A minibinder against a Vibrio KfrA N-terminal DNA-binding domain-containing protein

The surface that the starting binder covers on this KfrA N-terminal DNA-binding domain-containing protein from Vibrio has two parts. One is a polar patch of helices and loops, rich in basic side chains. The other is a helical stretch with a stripe of nonpolar residues, largely leucines, bordered by charged ones. All structures and outcomes described here come from computation rather than measurement.

Target sequence: MNKPAVERLQDALERLLEGKPERVKATGRLTLNKINREAGLGQSYIHKFKTFINETANPTIEKYNNNLNNPTSDCLSTAPTSVEASVVDKFKADLKREENLKVKYRKERDELNARLKELESINNTLMYRVYELQGELSFSVHEMKDKGLNE

Starting binder sequence: SDIVSKYVDRLIAVANEYAGTGDEEGEMRALGRVFNAFVKELKDMGYSMLEIVDYLLELLEEIERKGYIELAIDITYMTRDLIQDYINENLN

A model of the two together, with the target as the first chain:
């Protein structure tokens, strides 16, 4: 651990971009925390390096994550000619079962999405809270200077 | 809450241990161990991520109330990183 932390962050980012990370999974989205873990730094220490974040990490994260492939689904249809009534009844039962499964999965997906949206809102609030806390730190220093006390 | 008070005390103990040492990386590593133990203990109790985050917000409020503003900033970043990782794991 003798290298400067910024150099370790840059080396970690390069390994992640090459698909050859040493400490984290090679797959999935790129994040600041993933770069931090790959660099072997203390937890969330990367946030102390604003210049690296703004000039190197965030642009790279955006580019890498935008280039991830999305799976596509194909629509297939066939045109039936004629079928017996008993086959039609079985097909109707299978279709209803598939529709019920789709409704269940849609509900579970919508519930997960609602929880994720709530977590995103909390994350946005916490970023604003960081800004407020940093301002409180500056104000406390000025107030101590004005009173001749140091806390 | 008793679990929140316990971990607030542990986090403050780490901050006080590293005060004046200049070892920021070591401090963040030690804080991270306490933070992760808190989250793990809540997961072992069966709490969801939203519930764990609610406990983290309570923990952050107590740290701020005790005047540990730099510690509160550090733990807020850890909380944001936890949430972002969870979101990313569940979007894909």
């Amino acid at each position: 651990m003798n290298k400067p932390a910024v150099e370790r962050l840059q080396d970690a980012l390069e390994r992640l971009l090459e698909g050859k990370p040493e400490r984290v999974k090679a797959t999935g989205r790129l994040t600041l925390n993933k770069i931090n873990r790959e660099a072997g730094l203390g937890q969330s220490y990367i946030h102390k390096f604003k210049t690296f974040i703004n000039e190197t990490a965030n642009p790279t994260i955006e580019k890498y994550n935008n280039n991830l492939n999305n799976p596509t689904s194909d629509c297939l249809s066939t045109a039936p000619t004629s079928v017996e009534a008993s086959v039609v009844d079985k097909f109707k039962a299978d279709l209803k079962r598939e529709e019920n499964l789709k409704v269940k999965y849609r509900k579970e997906r919508d519930e997960l999405n609602a929880r994720l949206k709530e977590l995103e809102s909390i994350n946005n609030t916490l970023m604003y809270r960081v800004y407020e806390l940093q301002g409180e730190l500056s104000f406390s220093v000025h107030e101590m200077k004005d009173k001749g006390l140091n806390e | 809450s008793d679990i929140v008070s316990k971990y607030v005390d542990r986090l403050i103990a780490v901050a006080n241990e590293y005060a004046g040492t200049g070892d920021e990386e070591g401090e963040m590593r030690a804080l991270g161990r306490v933070f992760n133990a808190f989250v793990k203990e809540l997961k072992d109790m069966g709490y969801s991520m939203l519930e764990i985050v609610d406990y983290l917000l309570e923990l952050l409020e107590e740290i701020e109330r005790k005047g540990y503003i730099e510690l509160a900033i550090d733990i807020t970043y850890m909380t944001r990183d936890l949430i972002q990782d969870y979101i990313n794991e569940n979007l894909n």

The binder's second helix lies against the polar patch around target Gln43 and Tyr45, and its third helix follows the stripe from target Arg115 to Leu133. Its fourth helix reaches both parts. Each mutant is built on and compared with the current lead, which at first is the starting design.

The first edit, R80F, is predicted to leave the binder about as potent at binding as the current lead. Binder Arg80, in the fourth helix, lies against target Asn123, Leu126 and Met127 and donates a hydrogen bond to the Asn123 backbone. Phenylalanine gives up that bond and the Leu126 contact but reaches target His47, while binder Tyr77 picks up target Met127. The exchanges appear to cancel, and the edit is set aside.

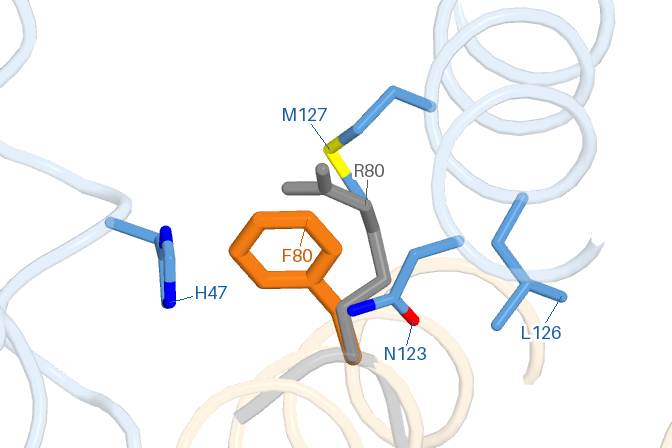
R80F beside target His47, Asn123, Leu126 and Met127, with the old side chain gray, the new one orange and target residues blue. Throughout, dashed lines are the polar contacts of just the one model drawn; the discussion ignores those that don't recur across predictions.

The binding prediction for V53Y is a large loss. Binder Val53, in the third helix, sits against target Leu119 and Ile122. Tyrosine retains only Leu119, and binder Met49 and Tyr86 lose their hold on target Leu119 and Leu116, respectively. New contacts elsewhere do not compensate. The ring is probably too bulky for a space that suits a small branched side chain, and valine stays.

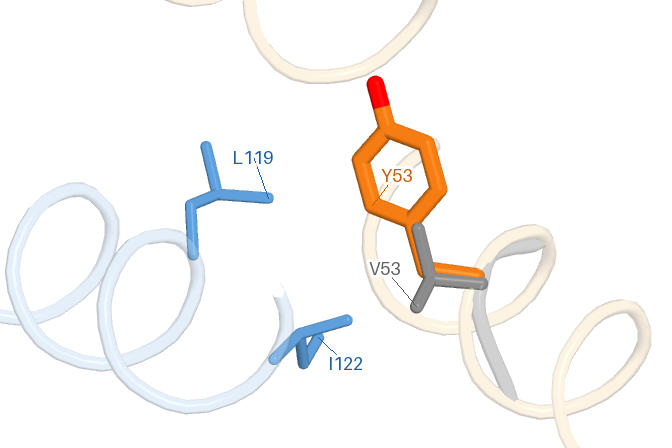
V53Y with target Leu119 and Ile122.

According to the model, I83D with D85Y likely diminishes binding greatly. In the fourth helix, binder Ile83 covers target Leu119 and Asn123, while binder Asp85 forms a hydrogen bond with target Asn33 and a salt bridge with Arg37. The mutant cannot be placed reliably on the target, so its contacts are unknown. Putting a charge against leucine and taking one from a basic patch could each be costly, but their shares cannot be separated. Both edits are dropped.

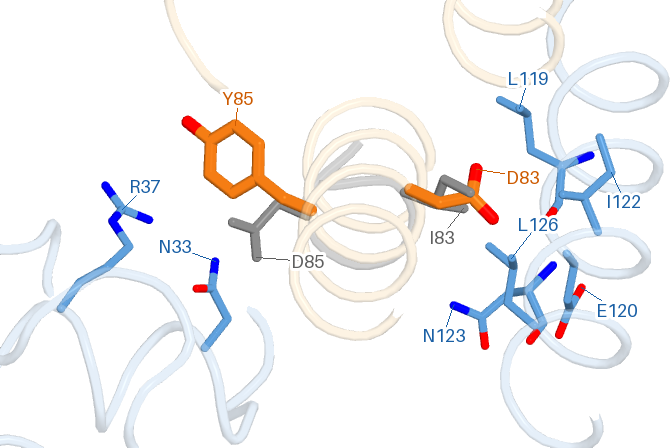
I83D and D85Y with target residues including Asn33, Arg37, Leu119 and Asn123.

The N36D mutant is classed as neutral in predicted affinity. Binder Asn36, in the second helix, is hydrogen-bonded to target Gln43, and aspartate preserves the bond, as either side chain can accept one from a glutamine amide. Binder Leu57 also gains contact with target Ile122 and Leu126, to no evident benefit. The current lead is unchanged.

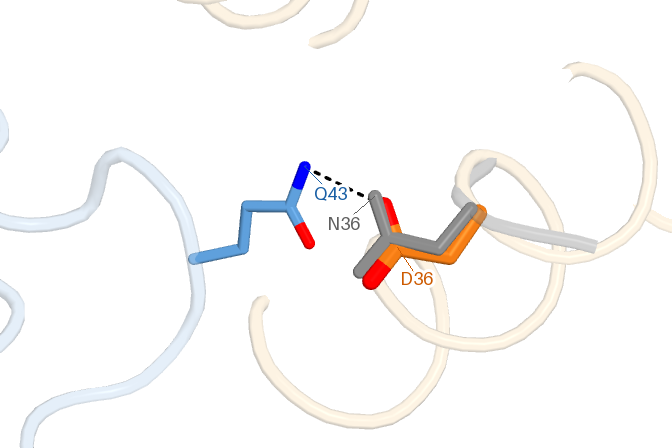
N36D with target Gln43.

N88D is expected to yield a binder about equal in potency to the current lead. Binder Asn88, late in the fourth helix, rests against target Arg29, and aspartate adds a salt bridge to that contact. The arginine belongs to a loop, where an ion pair may barely repay the cost of displacing water and restraining a mobile side chain. The edit is not kept.

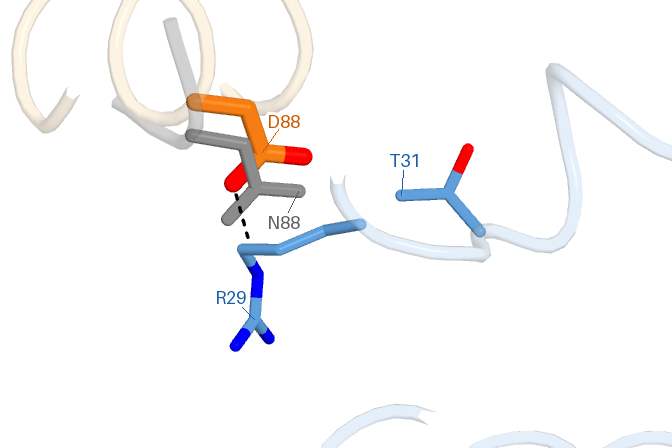
N88D with target Arg29 and Thr31.

For R80M, the computed verdict on binding is a gain. Like arginine, binder Met80 touches target Asn123, Leu126 and Met127, and its backbone still bonds to Asn123. Only the hydrogen bond to the target backbone disappears. A plausible reading is that the site favors a flexible nonpolar chain: methionine avoids partly burying a charge, yet holds the Leu126 contact that the rigid phenylalanine loses. This mutant becomes the current lead.

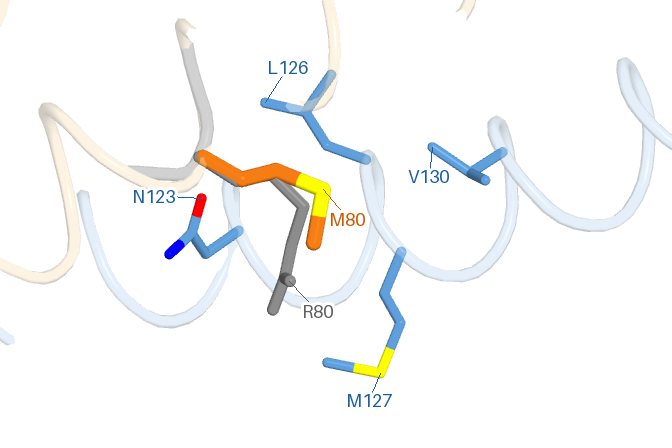
R80M with target Asn123, Leu126, Met127 and Val130.

The model suggests that I69W weakens binding. Binder Ile69, early in the fourth helix, lies on target Leu133. Tryptophan keeps that contact and extends to target Glu136, so no lost contact accounts for the result. A large indole may simply be a poor neighbor for a carboxylate that prefers water. Isoleucine is retained.

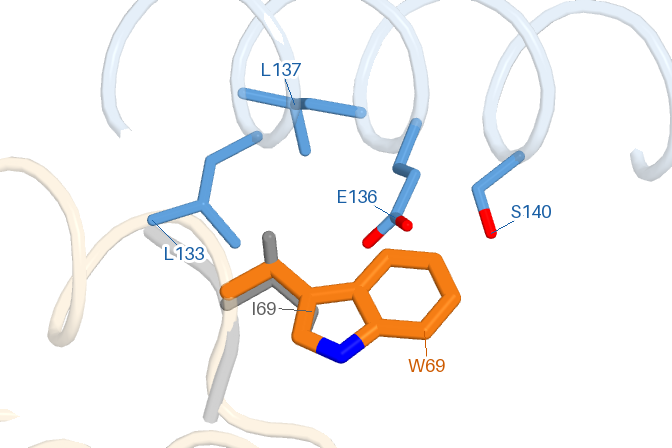
I69W with target Leu133, Glu136, Leu137 and Ser140.

The I73N mutant is predicted to be affinity-reducing. One turn further along the same helix, binder Ile73 meets target Leu133 and Gln134. Asparagine reaches only Leu133, and binder Leu50 also parts from target Arg115. The amide finds no hydrogen-bond partner on the target and presumably covers the leucine less well than a hydrocarbon does. The edit is discarded.

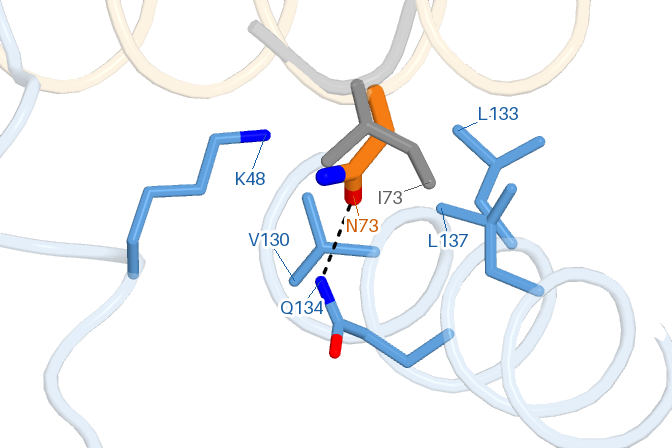
I73N with target Lys48, Val130, Leu133, Gln134 and Leu137.

E64Q may, by the prediction, make the binder less potent at binding than the current lead. Binder Glu64, in the third helix, forms a salt bridge with target Arg129 and touches Leu133. Glutamine keeps the leucine contact but offers the arginine only a neutral hydrogen bond. Since the two side chains are nearly the same shape, the charge seems to matter in this arrangement, and the edit is not adopted.

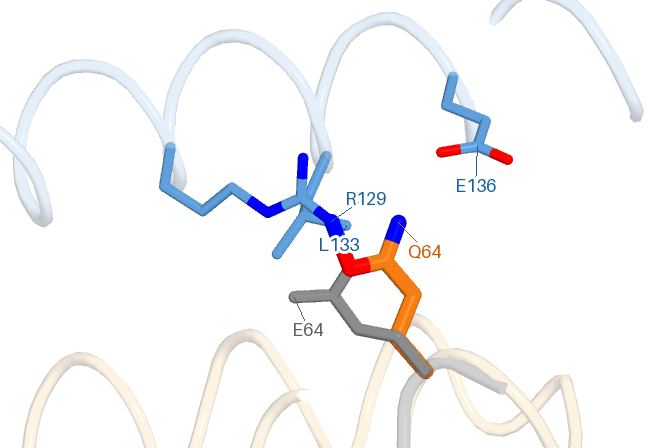
E64Q with target Arg129, Leu133 and Glu136.

The modelled result for L50F, Q84E and L91N together is no real change in binding. Binder Leu50, in the third helix, contacts target Arg115, Glu118 and Leu119, and phenylalanine lets go of Glu118. In the fourth helix, binder residue 84 trades a glancing approach to target Asn123 for contact with Thr31, and residue 91, previously without a stable partner, just brushes target Leu116. Binder Met49 and Asn90 lose their leucine contacts. These small changes may offset one another, and none is carried forward.

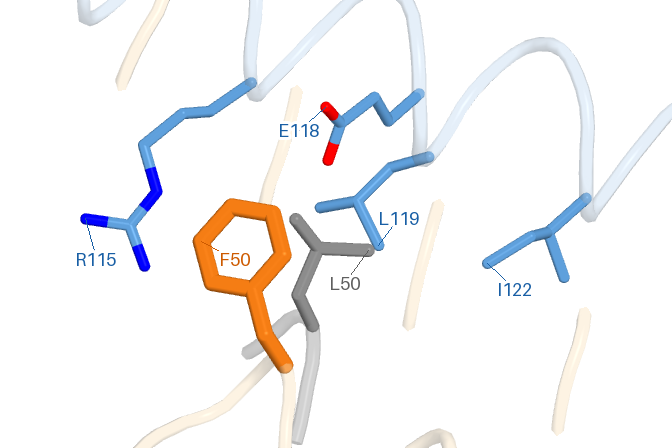
L50F with target Arg115, Glu118, Leu119 and Ile122.

By the model's account, E25A with L50V likely has little effect on binding. In the second helix, binder Ala25 still touches target Tyr45 but lacks the glutamate's salt bridge to Arg8. Binder Val50 keeps target Arg115 and Leu119 without reaching Glu118. Also gone are the hydrogen bond from binder Arg29 to the target Gly40 backbone and the contact of binder Met49 with target Leu119. These interactions appear to contribute little on balance, and the current lead stands.

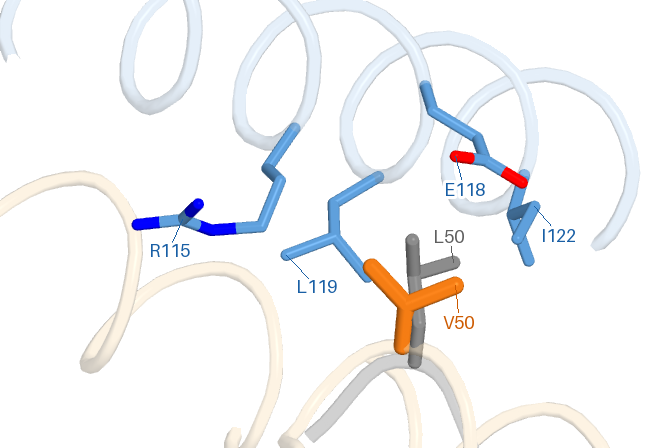
L50V with target Arg115, Glu118, Leu119 and Ile122.

The mutant carrying L50N, T76S and T79S is computed to be affinity-neutral. Binder Asn50 forms a hydrogen bond with target Glu118 and stays on Leu119, but leaves Arg115. In the fourth helix, binder Thr76 and Thr79 both lean on target Leu126, the former also on Val130, whereas the serines, each a methyl group smaller, only graze the stripe. Binder Met49 again loses target Leu119. The new bond may balance the lost packing, or neither may matter much. The mutant is passed over.

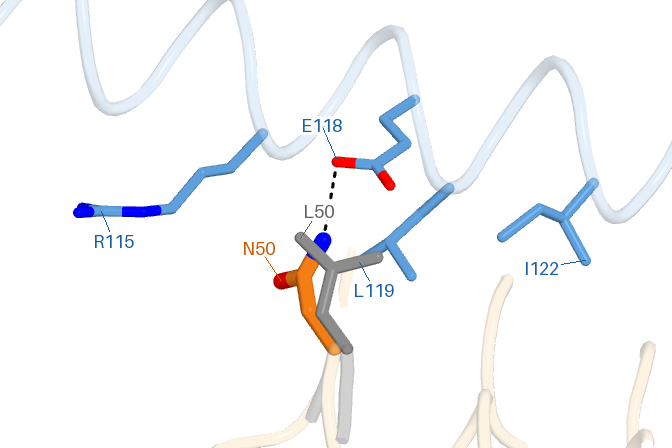
L50N with target Arg115, Glu118, Leu119 and Ile122.

N36H, E64N and T76S together are predicted to render the binder more potent at binding than the current lead. Binder His36 keeps the hydrogen bond to target Gln43 and also lies against it. Binder Asn64 loses the salt bridge to target Arg129 and the Leu133 contact, while binder Ser76 leaves target Leu126 and Val130 to form a hydrogen bond with Asn123.

The binder also shifts toward the N-terminal end of the stripe. Its Met49 moves from target Leu119 to Leu112, its Leu50 exchanges Glu118 and Leu119 for Glu111, and its Val53 gains Arg115. Releasing the salt bridge may allow a new register that the serine then stabilizes, which would fit the predicted loss with Gln64, a residue that stays tied to target Arg129. None of the three edits is tested alone, however, so the credit belongs to the set. All three enter the current lead.

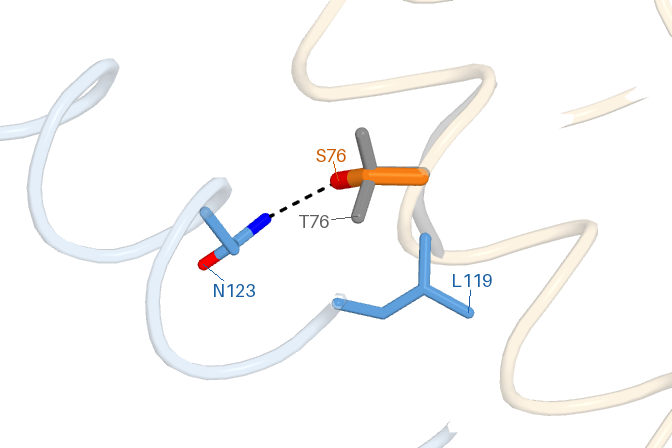
T76S with target Leu119 and Asn123, the old binder overlaid on the new pose.

The binding prediction for M49Y, I83F and Y86R is a loss. Binder Met49 rests on target Leu112, whereas tyrosine there scarcely reaches Glu108. Binder Phe83 adds target Arg115 and Leu119 to the isoleucine's contacts with Leu112 and Leu116, and binder Arg86 replaces the tyrosine's hydrogen bond to target Glu108 with a salt bridge. Meanwhile binder Leu50, Leu57 and Leu91 lose target Arg115, Glu118 and Tyr105, respectively. The added bulk may prop the helices apart, though no single edit can be blamed. The set is dropped.

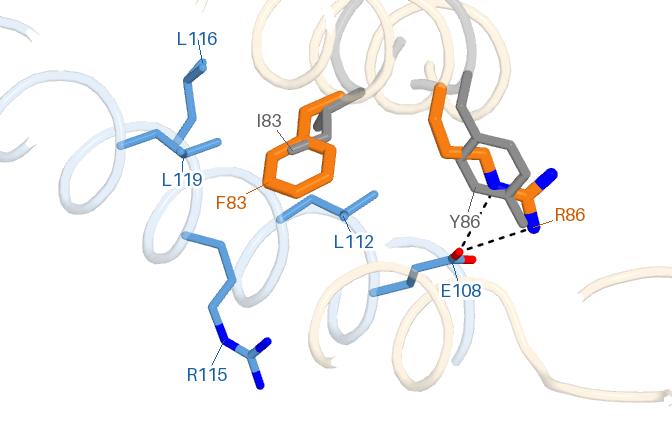
I83F and Y86R with target Glu108, Leu112, Arg115, Leu116 and Leu119.

The model indicates that L57M likely leaves binding about where it is. Binder Leu57, in the third helix, now lies against target Glu118 and Leu119, and methionine has the same partners. The result fits an exchange between nonpolar side chains of similar size, and the current lead remains as it is.

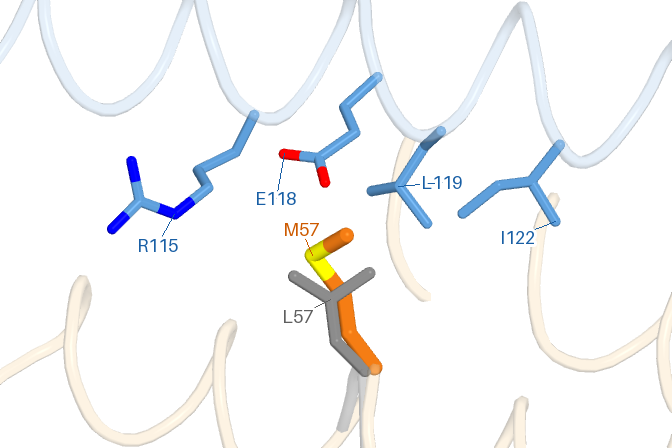
L57M with target Arg115, Glu118, Leu119 and Ile122.

The mutant with E70F and D81L, both in the fourth helix, is classed by the prediction as affinity-reducing. Binder Phe70 settles on target Val130, which the glutamate only skims. Binder Asp81, however, is hydrogen-bonded to target Ser44 and His47 and touches Asn33, and leucine makes no lasting contact in its place. Binder Glu24 and Glu25 also leave target Tyr45, and the salt bridge to target Arg8 breaks. Loss of the aspartate plausibly loosens the hold on the polar patch, although the two edits are not tested separately. Neither is kept.

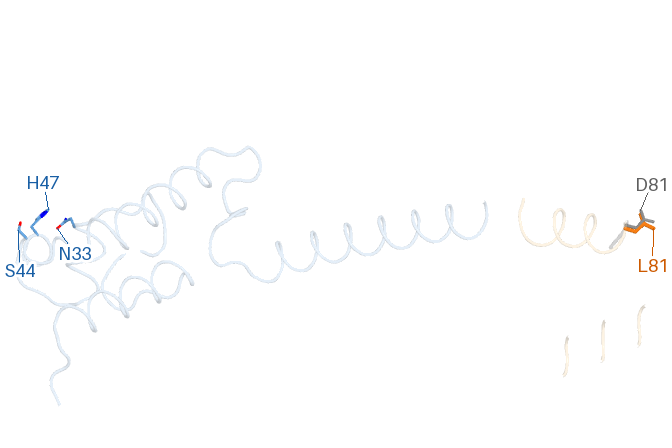
D81L with target Asn33, Ser44 and His47.

H36D with L57M is expected to make the binder more potent at binding than the current lead. Binder Asp36 keeps the hydrogen bond to target Gln43 without the histidine's packing, and binder Met57 touches target Glu118 and Leu119 as leucine does. These contacts do not explain the gain. Because L57M alone is predicted neutral on the same background, the aspartate appears to be needed, perhaps because its charge suits the basic patch. Yet it does no better than asparagine in the starting design, so the benefit may depend on the shifted pose, on the methionine or on removing histidine. Both edits are kept.

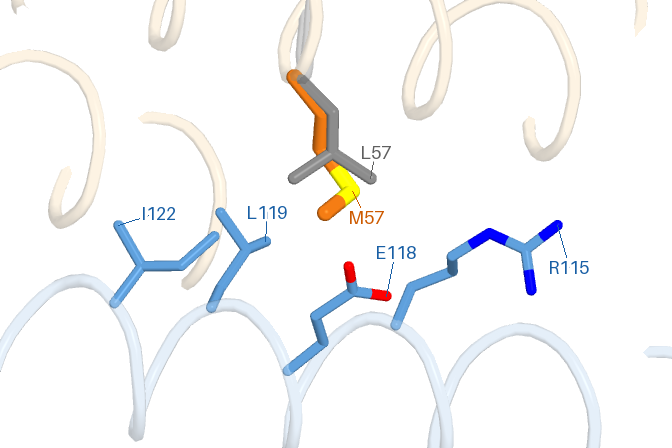
L57M with target Arg115, Glu118, Leu119 and Ile122.

This last mutant is the best design overall. It differs from the start by N36D, L57M, E64N, T76S and R80M, is predicted to bind far better, and has a confidently modelled interface.

Final binder sequence: SDIVSKYVDRLIAVANEYAGTGDEEGEMRALGRVFDAFVKELKDMGYSMLEIVDYLMELLEEINRKGYIELAIDISYMTMDLIQDYINENLN

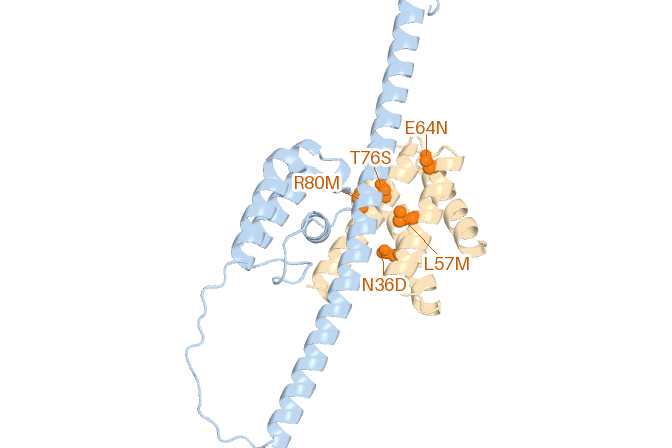
The final complex, with the target pale blue, the binder pale orange and the side chains that differ from the start as orange spheres.

On the polar patch, the predictions favor short acidic side chains that accept hydrogen bonds: binder Asp81 against target Ser44 and His47, Asp85 against Asn33, and Asp36 against Gln43. Mutants that replace either of the first two with a larger, uncharged residue fare worse, although each carries a second edit. Salt bridges to target Arg8 and Arg29 appear optional.

Along the stripe, they favor aliphatic or flexible nonpolar side chains of moderate size. In the final pose, binder Ile83 lies on target Leu112 and Leu116, Met80 on Leu116 and Leu119, Met57 on Leu119, Val53 on Arg115, and Ile69 and Ile73 on Leu126. Binder Ser76 supplies a small polar partner for target Asn123, and binder position 50 seems tolerant, at least in the original pose. The predictions argue against large rings at binder positions 53 and 69 and an amide at 73, and less certainly against charge or extra bulk at 83. Removing the charge at binder position 64 is unfavorable while that residue stays paired with target Arg129, but it is compatible with the shifted pose, so each contact has to be judged in the register the binder adopts.